Predicted Effects of Nanobody Mutations at a Helical Site on Streptomyces Proline Dehydrogenase

The target was proline dehydrogenase from an unclassified Streptomyces species, an enzyme that oxidizes proline in the first step of its breakdown. The sequence modelled may be only one domain of it.

Target sequence: MNLTTTAAICSSTGVLAAAVVTLRHNRRVFAWNRRNRLTDDAAKDLDDVDRYLKDVHELLCRFAQKPSTAADLGPLRTLRHVIEGYAGRPGVLRTELQDIVARCDAYLGTALKSPVSGPRSDLMVAAMEQEQARTRLAASVSGAQQRVRTLRRP

The site lies on helices. Its charged part includes Lys44, Asp48, Asp50, Arg51, Lys54, Asp55, Glu58 and Arg62; Tyr52, Leu59, Pro75, Thr78 and Leu79 form a more apolar part. The binder was a nanobody of 124 residues, numbered sequentially along the chain.

Starting binder sequence: QVQLQESGGGLVQPGGSLRLSCAASGRTVNTYIMGWFRQAPGKGREFVASIRLSDGSTDYTDSVKGRFTISRDNAKNTMYLQMNNLKPEDTATYYCARALLFIMRHNPEYADHWGQGTQVTVSS

Co-folded model of the target and the binder:
């Protein structure tokens, strides 16, 4: 009953009640302004994430046509770093983007370790591992894209 | 080989408008992105706007949002940049570019074709 006791102690209740109402009002306005700004920032981040997910999707479609080489990987490395930056921001698909970063790293690892020449069986195993990594990354990208569409609904 | 040719530049007063065009000759497939960069004297090329040809999705640098609009006419193989409320800081040579990816905005070297440039001067 401390709130009741506090009110009773302040017999100049008009002054203290007005101060409490004013502080509550100011906190509500401040929270509303902060919330609206965070919502706007999250919407801008979501647009950026959507664009870069489409870029990863496009690269993966091209990599499906032939195994990627080290020369093909620069844009994917750049996208991986950009997406990692968005994964650290509030109000954006943190878990989904962290998974995409990890699967980009896994895919990049298969491309860097792939033999350029050698026994046909070694080349086939490397190609299969790279294709598995590409497929896993593509699934993560597709899931994130679906989450983006859901979050953008009015 | 794809050739890109810009047009529509010129001298305009602050607050004025211009529409830039980029005509592509040769085959441009719908998976590509086309975009605009600009270069002021003594500076590097900076990203302005881009559009993915397949779905029409766009990207703009912050300083032009609300003033510039990128669009495409697929039948004419032509991309446009409508520039409204022009400011002196918009003065630059504007270049049309083609790339596979939106990430081009961060790394212009990911563009695989460039136009020759068209001059835009905003001066009172």
């Amino acid at each position: 009953m401390n709130l009741t006791t506090t009110a009773a102690i302040c017999s100049s209740t008009g002054v203290l009640a007005a101060a409490v109402v004013t502080l509550r009002h100011n906190r509500r306005v401040f929270a509303w302004n902060r919330r609206n700004r965070l919502t706007d920032d999250a919407a801008k981040d979501l647009d950026d994430v959507d664009r870069y997910l489409k870029d990863v999707h496009e690269l993966l479609c091209r990599f499906a046509q032939k195994p990627s080489t080290a020369a093909d990987l620069g844009p994917l490395r750049t996208l991986r770093h950009v997406i990692e930056g968005y994964a650290g921001r509030p109000g954006v698909l943190r878990t989904e983007l962290q998974d995409i970063v990890a699967r980009c790293d896994a895919y990049l690892g298969t491309a860097l370790k792939s033999p350029v020449s050698g026994p046909r069986s070694d080349l086939m195993v490397a190609a299969m591992e790279q294709e598995q990594a590409r497929t896993r990354l593509a699934a993560s990208v597709s899931g994130a894209q679906q989450r983006v569409r859901t979050l953008r609904r009015p | 080989q794809v050739q890109l040719q810009e047009s529509g530049g010129g001298l305009v007063q602050p607050g004025g408008s211009l529409r830039l065009s980029c005509a592509a000759s040769g085959r441009t497939v719908n998976t590509y992105i086309m975009g605009w960069f600009r270069q002021a004297p003594g500076k590097g090329r900076e990203f302005v706007a881009s559009i993915r040809l397949s779905d029409g999705s766009t990207d703009y640098t912050d300083s032009v949002k609300g003033r510039f609009t990128i669009s495409r006419d697929n039948a004419k193989n032509t991309m446009y940049l409508q520039m409204n409320n022009l400011k002196p800081e918009d003065t630059a040579t504007y270049y049309c570019a083609r790339a596979l990816l939106f990430i081009m905005r961060h790394n212009p070297e990911y563009a695989d074709h460039w136009g020759q440039g068209t001059q835009v001067t905003v001066s009172s």

In the starting model, CDR2 supplied most of the charged contacts. Binder Arg52 formed a salt bridge with target Asp55, binder Asp55 with target Lys54, and binder Asp59 with target Arg51. CDR3 supplied the apolar contacts through binder Leu100, Leu101, Phe102 and Ile103, while binder Tyr110 lay against target Gly74, Pro75 and Thr78 and hydrogen-bonded to Gly74 and Thr78. All structures here are computer models, and every reported effect on binding is a calculated score, not a laboratory measurement. Each candidate was built on the incumbent, the best design up to that point.

Candidate 1. The mutation T31Y, in CDR1, gave a far poorer predicted binder than the starting design, which remained the incumbent. Binder Thr31 had only grazed target Glu58 and Arg62, and with Tyr31 the model found no reliable placement. The much larger side chain may have crowded this edge, though such slight contacts explain little.

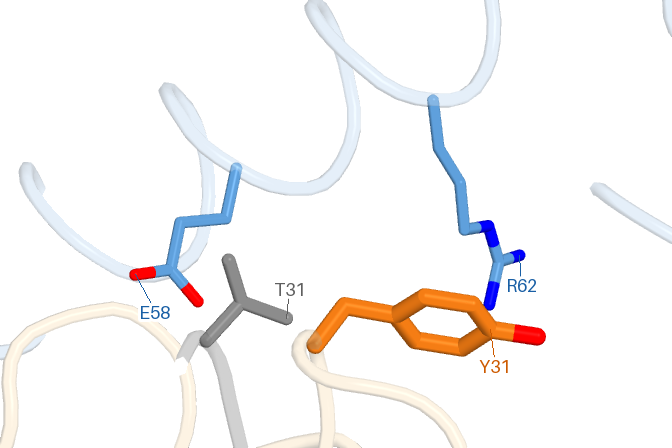
Close-up of T31Y near target Glu58 and Arg62, with the old side chain in gray, the new one in orange and target residues in blue. The close-ups each come from a single predicted structure, whose polar contacts are dashed; a bond that most other predictions lack is treated as absent in the text.

Candidate 2. Three CDR3 mutations were combined, L100E + I103L + H106R, and the result was a far poorer predicted binder; the incumbent stood. Binder Leu100 had rested on target Glu58 and Arg62, Ile103 on Tyr52, Thr78 and Leu79, and His106 had just reached Tyr52. None of these contacts could be confirmed in the new model. Placing a negative charge near target Glu58 may have contributed, but the three changes cannot be separated.

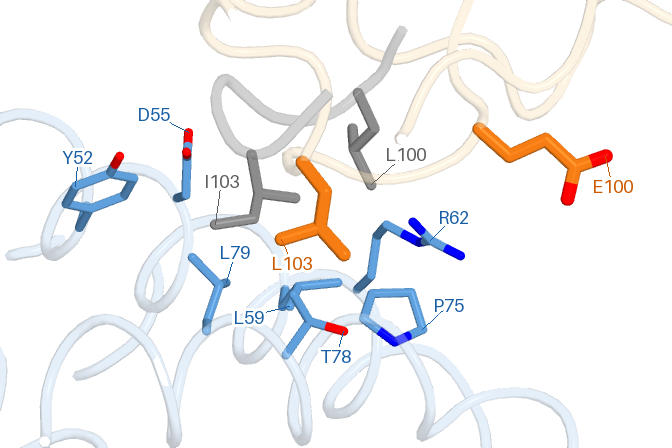
Close-up of I103L and L100E, with target Tyr52, Asp55, Leu59, Arg62, Pro75, Thr78 and Leu79.

Candidate 3. L101H, a single CDR3 mutation, made a far poorer predicted binder and was not kept. Binder Leu101 had been in contact with target Asp55, Glu58, Leu59 and Pro75, and the model lost its confident placement once histidine was there. A likely reason is that the more polar ring was a weaker partner for the apolar surface of Leu59 and Pro75.

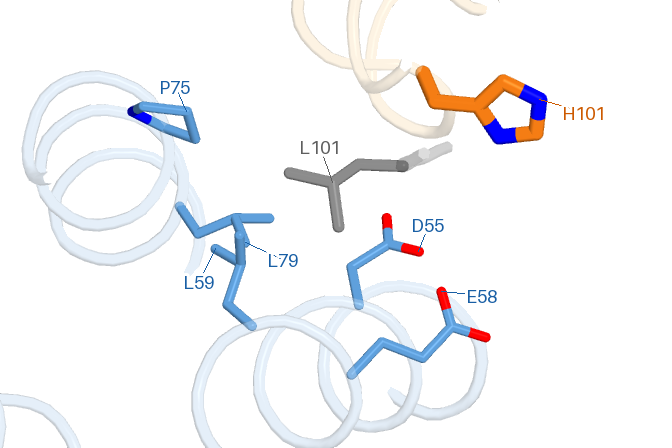
Close-up of L101H, with target Asp55, Glu58, Leu59, Pro75 and Leu79.

Candidate 4. T58Q + I103R + H106V, one mutation in CDR2 and two in CDR3, was again a far poorer predicted binder, so the incumbent was unchanged. Binder Thr58 had bonded to target Arg51 through its backbone, Ile103 had lain against Tyr52, Thr78 and Leu79, and His106 had touched Tyr52 lightly. No dependable interface was modelled afterwards. A charged arginine probably suits the apolar surface around Leu79 badly, although the other two changes may share the blame.

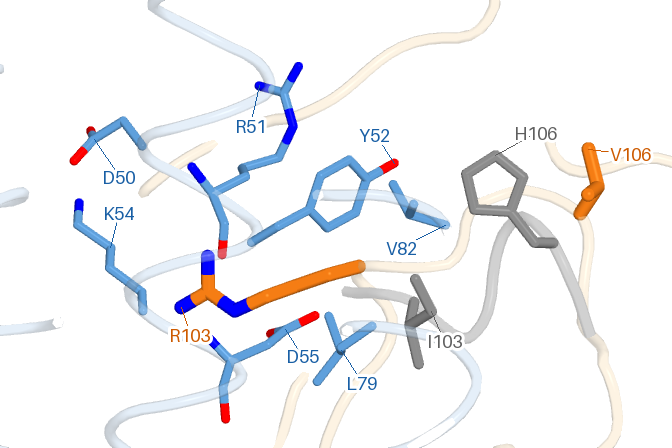
Close-up of I103R and H106V laid onto the earlier design's pose, with target Asp50, Arg51, Tyr52, Lys54, Asp55, Leu79 and Val82.

Candidate 5. With Y32L in CDR1, the design became a far poorer predicted binder, and the mutation was dropped. Binder Tyr32 had made only a glancing contact with target Arg62, and Leu32 left the model without a trustworthy pose. The lost aromatic ring may have mattered, but the listed contact is too small to account for so large a drop.

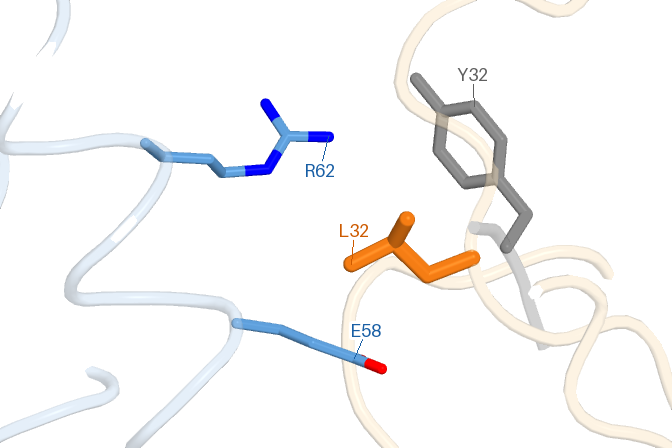
Close-up of Y32L, with target Glu58 and Arg62.

Candidate 6. F102I, in CDR3, was a far poorer predicted binder than the incumbent, which was retained. The side chain of binder Phe102 had lain against target Arg51, while its backbone hydrogen-bonded to Asp55. The isoleucine version had no well-defined placement. Isoleucine is also apolar, so the loss of the aromatic ring beside the arginine is the likelier cause.

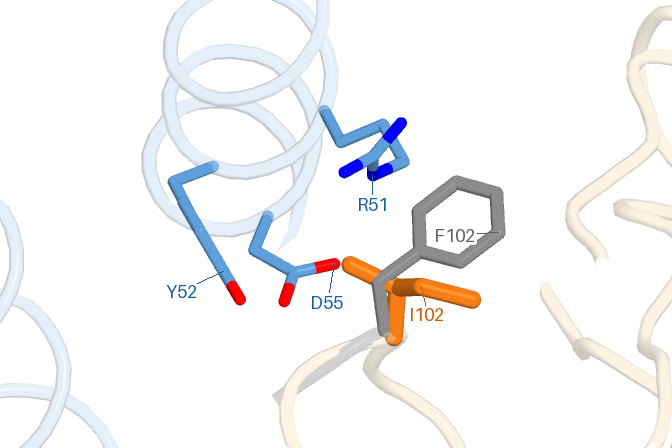
Close-up of F102I, with target Arg51, Tyr52 and Asp55.

Candidate 7. The combination R52L + T58D + L101Q, spanning CDR2 and CDR3, yielded a far poorer predicted binder and left the incumbent in place. It removed the positive charge that binder Arg52 had paired with target Asp55, and replaced the leucine that had met Asp55, Glu58, Leu59 and Pro75. Binder Thr58 had contributed a backbone bond to Arg51. Losing the charge pair would be expected to hurt, but its share of the result is unknown, and the new pose was uncertain.

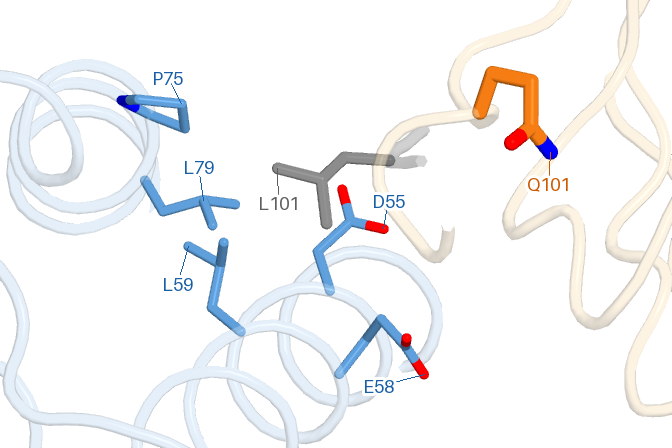
Close-up of L101Q laid onto the earlier design's pose, with target Asp55, Glu58, Leu59, Pro75 and Leu79.

Candidate 8. L101K alone in CDR3 produced a far poorer predicted binder; the incumbent kept Leu101. That leucine had contacted target Asp55, Glu58, Leu59 and Pro75. Lysine could in principle pair with the two acids, yet the model gave no firm pose. The probable cost was placing a charged group where an apolar one had met Leu59 and Pro75.

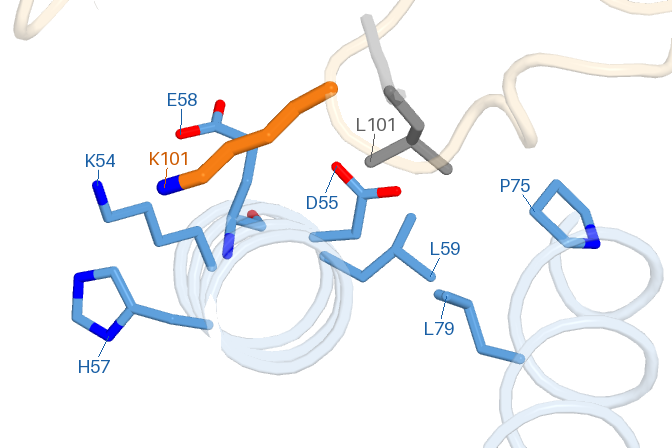
Close-up of L101K laid onto the earlier design's pose, with target Lys54, Asp55, His57, Glu58, Leu59, Pro75 and Leu79.

Candidate 9. The CDR2 mutation R52K made a poorer predicted binder, a plain rather than a large loss, and was not carried forward. Binder Arg52 had formed a salt bridge with target Asp55. Lysine has the same charge, but no confident pose showed it taking over that role. Charge alone therefore seems insufficient here, and arginine's larger head group may matter.

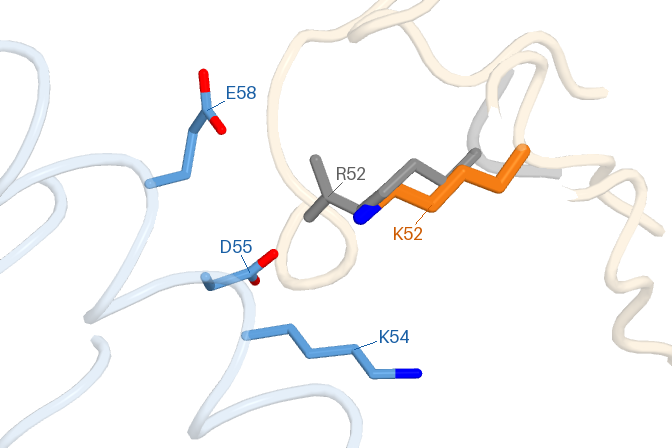
Close-up of R52K, with target Lys54, Asp55 and Glu58.

Candidate 10. Y32Q + L100R + I103K, with one mutation in CDR1 and two in CDR3, was a far poorer predicted binder, and the incumbent survived. Tyr32 had brushed target Arg62, Leu100 had covered Glu58 and Arg62, and Ile103 had met Tyr52, Thr78 and Leu79. The placement was no longer reliable. Two new positive charges on a formerly apolar stretch of the binder, one of them near Arg62, plausibly worked against it, though no single mutation can be held responsible.

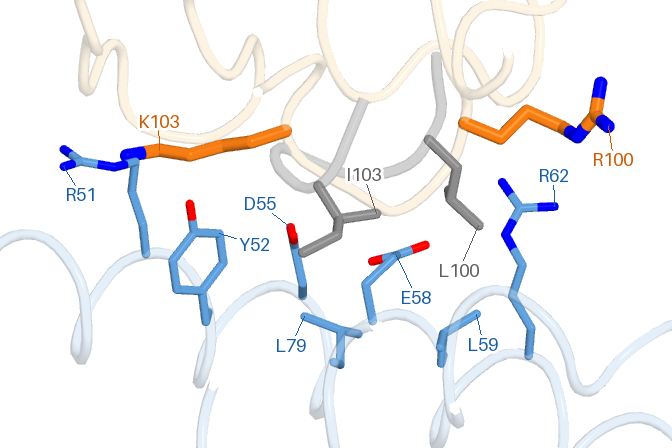
Close-up of I103K and L100R laid onto the earlier design's pose, with target Arg51, Tyr52, Asp55, Glu58, Leu59, Arg62 and Leu79.

Candidate 11. L100T + I103L + H106R, all in CDR3, came out as a far poorer predicted binder, and none of the three was kept. Binder Leu100 had lain on target Glu58 and Arg62, Ile103 on Tyr52, Thr78 and Leu79, and His106 had grazed Tyr52; the model could not place their replacements securely. Threonine is smaller and more polar than leucine, which may have weakened the contact at position 100, but the effects remain entangled.

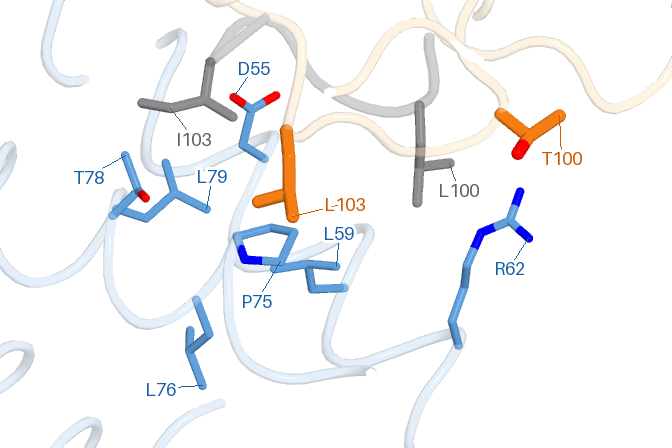
Close-up of I103L and L100T laid onto the earlier design's pose, with target Asp55, Leu59, Arg62, Pro75, Leu76, Thr78 and Leu79.

Candidate 12. M104F, in CDR3, was a better predicted binder and became the new incumbent. Neither binder Met104 nor Phe104 had a lasting contact with the target, so the contacts do not explain the gain. An indirect effect on the shape of the loop is possible, but nothing in the contacts demonstrates it.

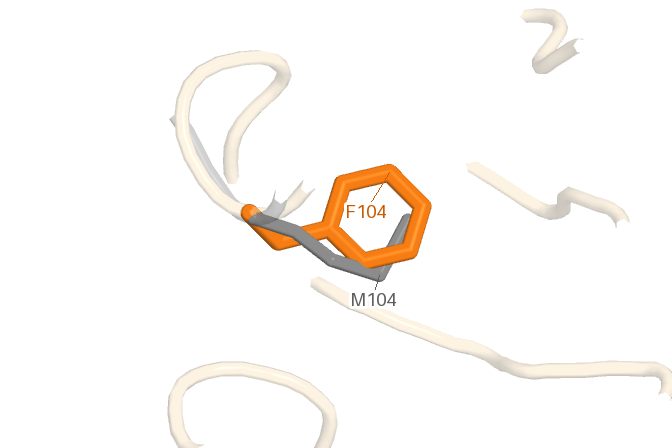
Close-up of M104F, where no target residue is near enough to be drawn.

Candidate 13. On the Phe104 background, T31I + D55G + L100P gave a far poorer predicted binder, and the incumbent held. Binder Thr31 now lay against target Glu58, binder Asp55 formed a salt bridge with Lys54, and Leu100 covered Glu58 and Arg62. The new interface could not be modelled with confidence. Glycine cannot replace the charge pair with Lys54, a likely loss, but the other two mutations may have contributed as much.

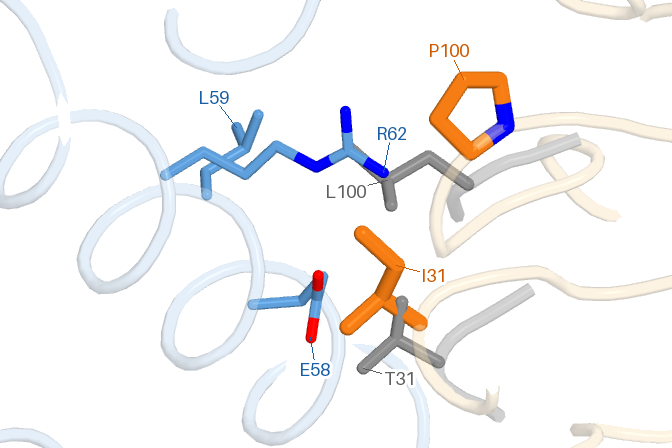
Close-up of T31I and L100P laid onto the earlier design's pose, with target Glu58, Leu59 and Arg62.

Candidate 14. T31Y was tried again, now beside Phe104, and was a poorer predicted binder, by a plain margin; Thr31 stayed. Binder Thr31 had been in contact with target Glu58, whereas Tyr31 kept no lasting contact with the target. The bulkier side chain may simply fit this edge less well.

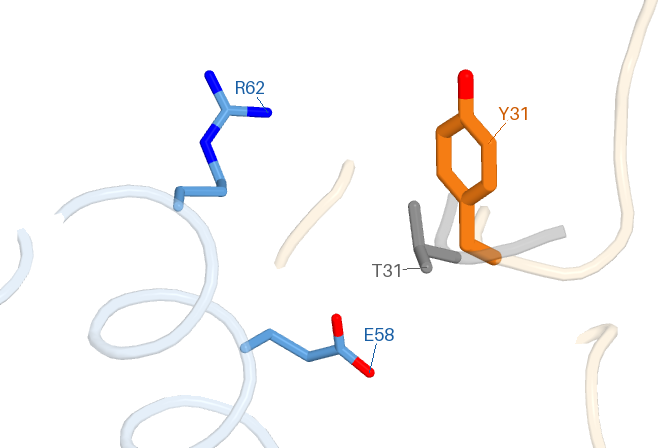
Close-up of T31Y on the later background, with target Glu58 and Arg62.

Candidate 15. V29F + F102Y + H106Q, one mutation in CDR1 and two in CDR3, was a better predicted binder, and all three joined the incumbent. Tyr102 kept the contact with target Arg51 and the backbone bond to Asp55, and added contact with Tyr52. Gln106 only skimmed Tyr52, where His106 had hydrogen-bonded to it, and position 29 had no steady target contact before or after. The extra aromatic contact of Tyr102 may have helped, but the gain belongs to the set.

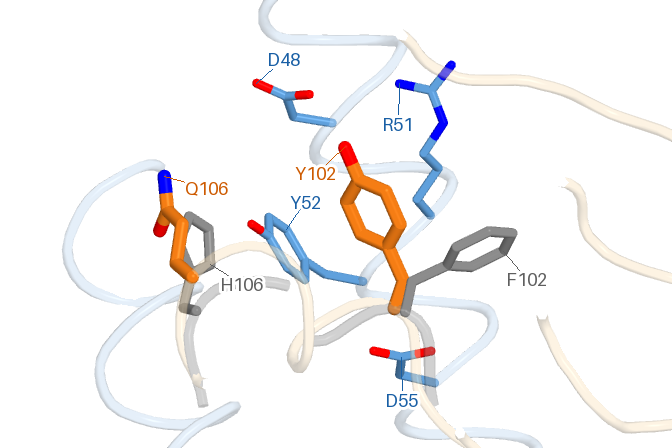
Close-up of F102Y and H106Q, with target Asp48, Arg51, Tyr52 and Asp55.

Candidate 16. I103L by itself in CDR3 was neither a better nor a poorer predicted binder, to any clear degree, and Ile103 was retained. Leucine kept the contacts with target Tyr52, Thr78 and Leu79 and the backbone bond to Asp55, losing only the one with Pro75. The two side chains are similar in size and equally apolar, which fits the near tie.

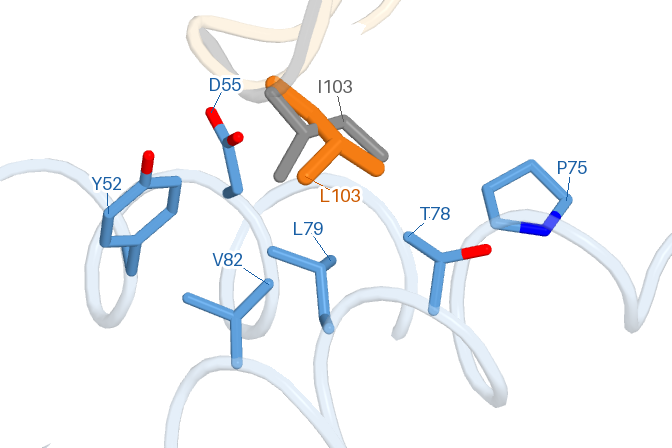
Close-up of I103L, with target Tyr52, Asp55, Pro75, Thr78, Leu79 and Val82.

Candidate 17. L101P, in CDR3, was a far poorer predicted binder, so the incumbent retained Leu101. The leucine was still touching target Asp55, Glu58, Leu59 and Pro75; the proline model offered no secure pose. Proline is apolar too, so polarity cannot be the reason here. Its smaller, rigid ring may have filled the space poorly or disturbed the loop.

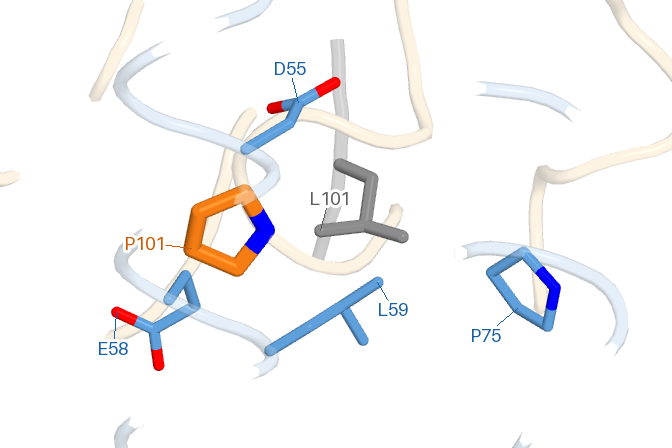
Close-up of L101P laid onto the earlier design's pose, with target Asp55, Glu58, Leu59 and Pro75.

Candidate 18. S57Q, in CDR2, was a better predicted binder and was adopted. Binder Ser57 had made only a marginal contact with target Lys54. Gln57 hydrogen-bonded to Asp50 and Lys54 and lay against Arg51. Its longer, polar side chain probably suits this charged patch because it can reach and bond to both an acid and a base.

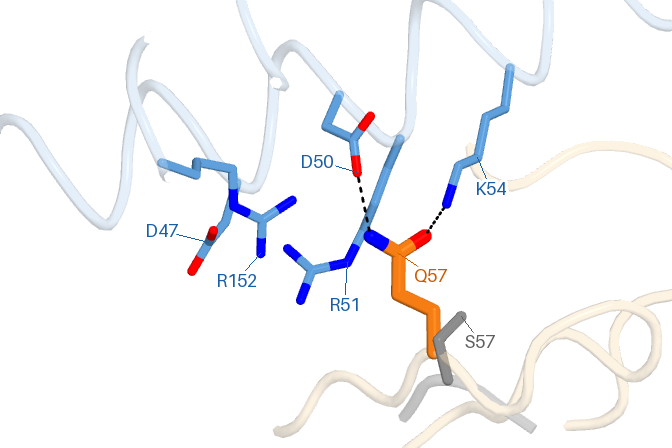
Close-up of S57Q, with target Asp47, Asp50, Arg51, Lys54 and Arg152.

This last incumbent was the best design overall, a far better predicted binder than the start, with a confidently modelled interface. It carried V29F + S57Q + F102Y + M104F + H106Q.

Final binder sequence: QVQLQESGGGLVQPGGSLRLSCAASGRTFNTYIMGWFRQAPGKGREFVASIRLSDGQTDYTDSVKGRFTISRDNAKNTMYLQMNNLKPEDTATYYCARALLYIFRQNPEYADHWGQGTQVTVSS

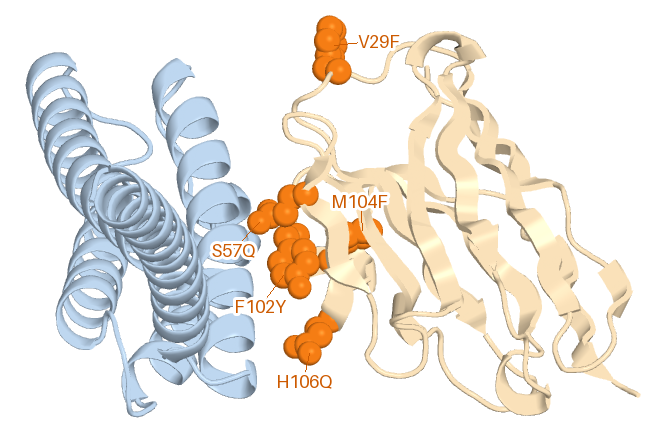
The whole final complex, with the target in pale blue, the binder in pale orange and the side chains that differ from the start as orange spheres.

Taken together, the predictions favor a binder that offers this target an apolar CDR3 flanked by a charged and polar CDR2. Position 101 calls most clearly for leucine: histidine, lysine and proline each failed alone, and glutamine failed in company. Leucine also looks preferable at 100, though every replacement there came with other changes. At 103, isoleucine and leucine were interchangeable, while arginine and lysine appeared only in failed combinations. Position 102 favors an aromatic side chain beside target Arg51; isoleucine did badly, and tyrosine was part of an improved set.

In CDR2, arginine at 52 is favored over lysine for facing target Asp55, and a long polar glutamine at 57 suits Asp50 and Lys54. Binder Asp55 and Asp59 pair with target Lys54 and Arg51 and seem worth keeping, although the first was changed only within a group and the second never. In CDR1, tyrosine at 31 is best avoided, and Tyr32 is best left alone. Phenylalanine at 104 was favored without a contact to explain it, a reminder that residues away from the target can also matter to a prediction.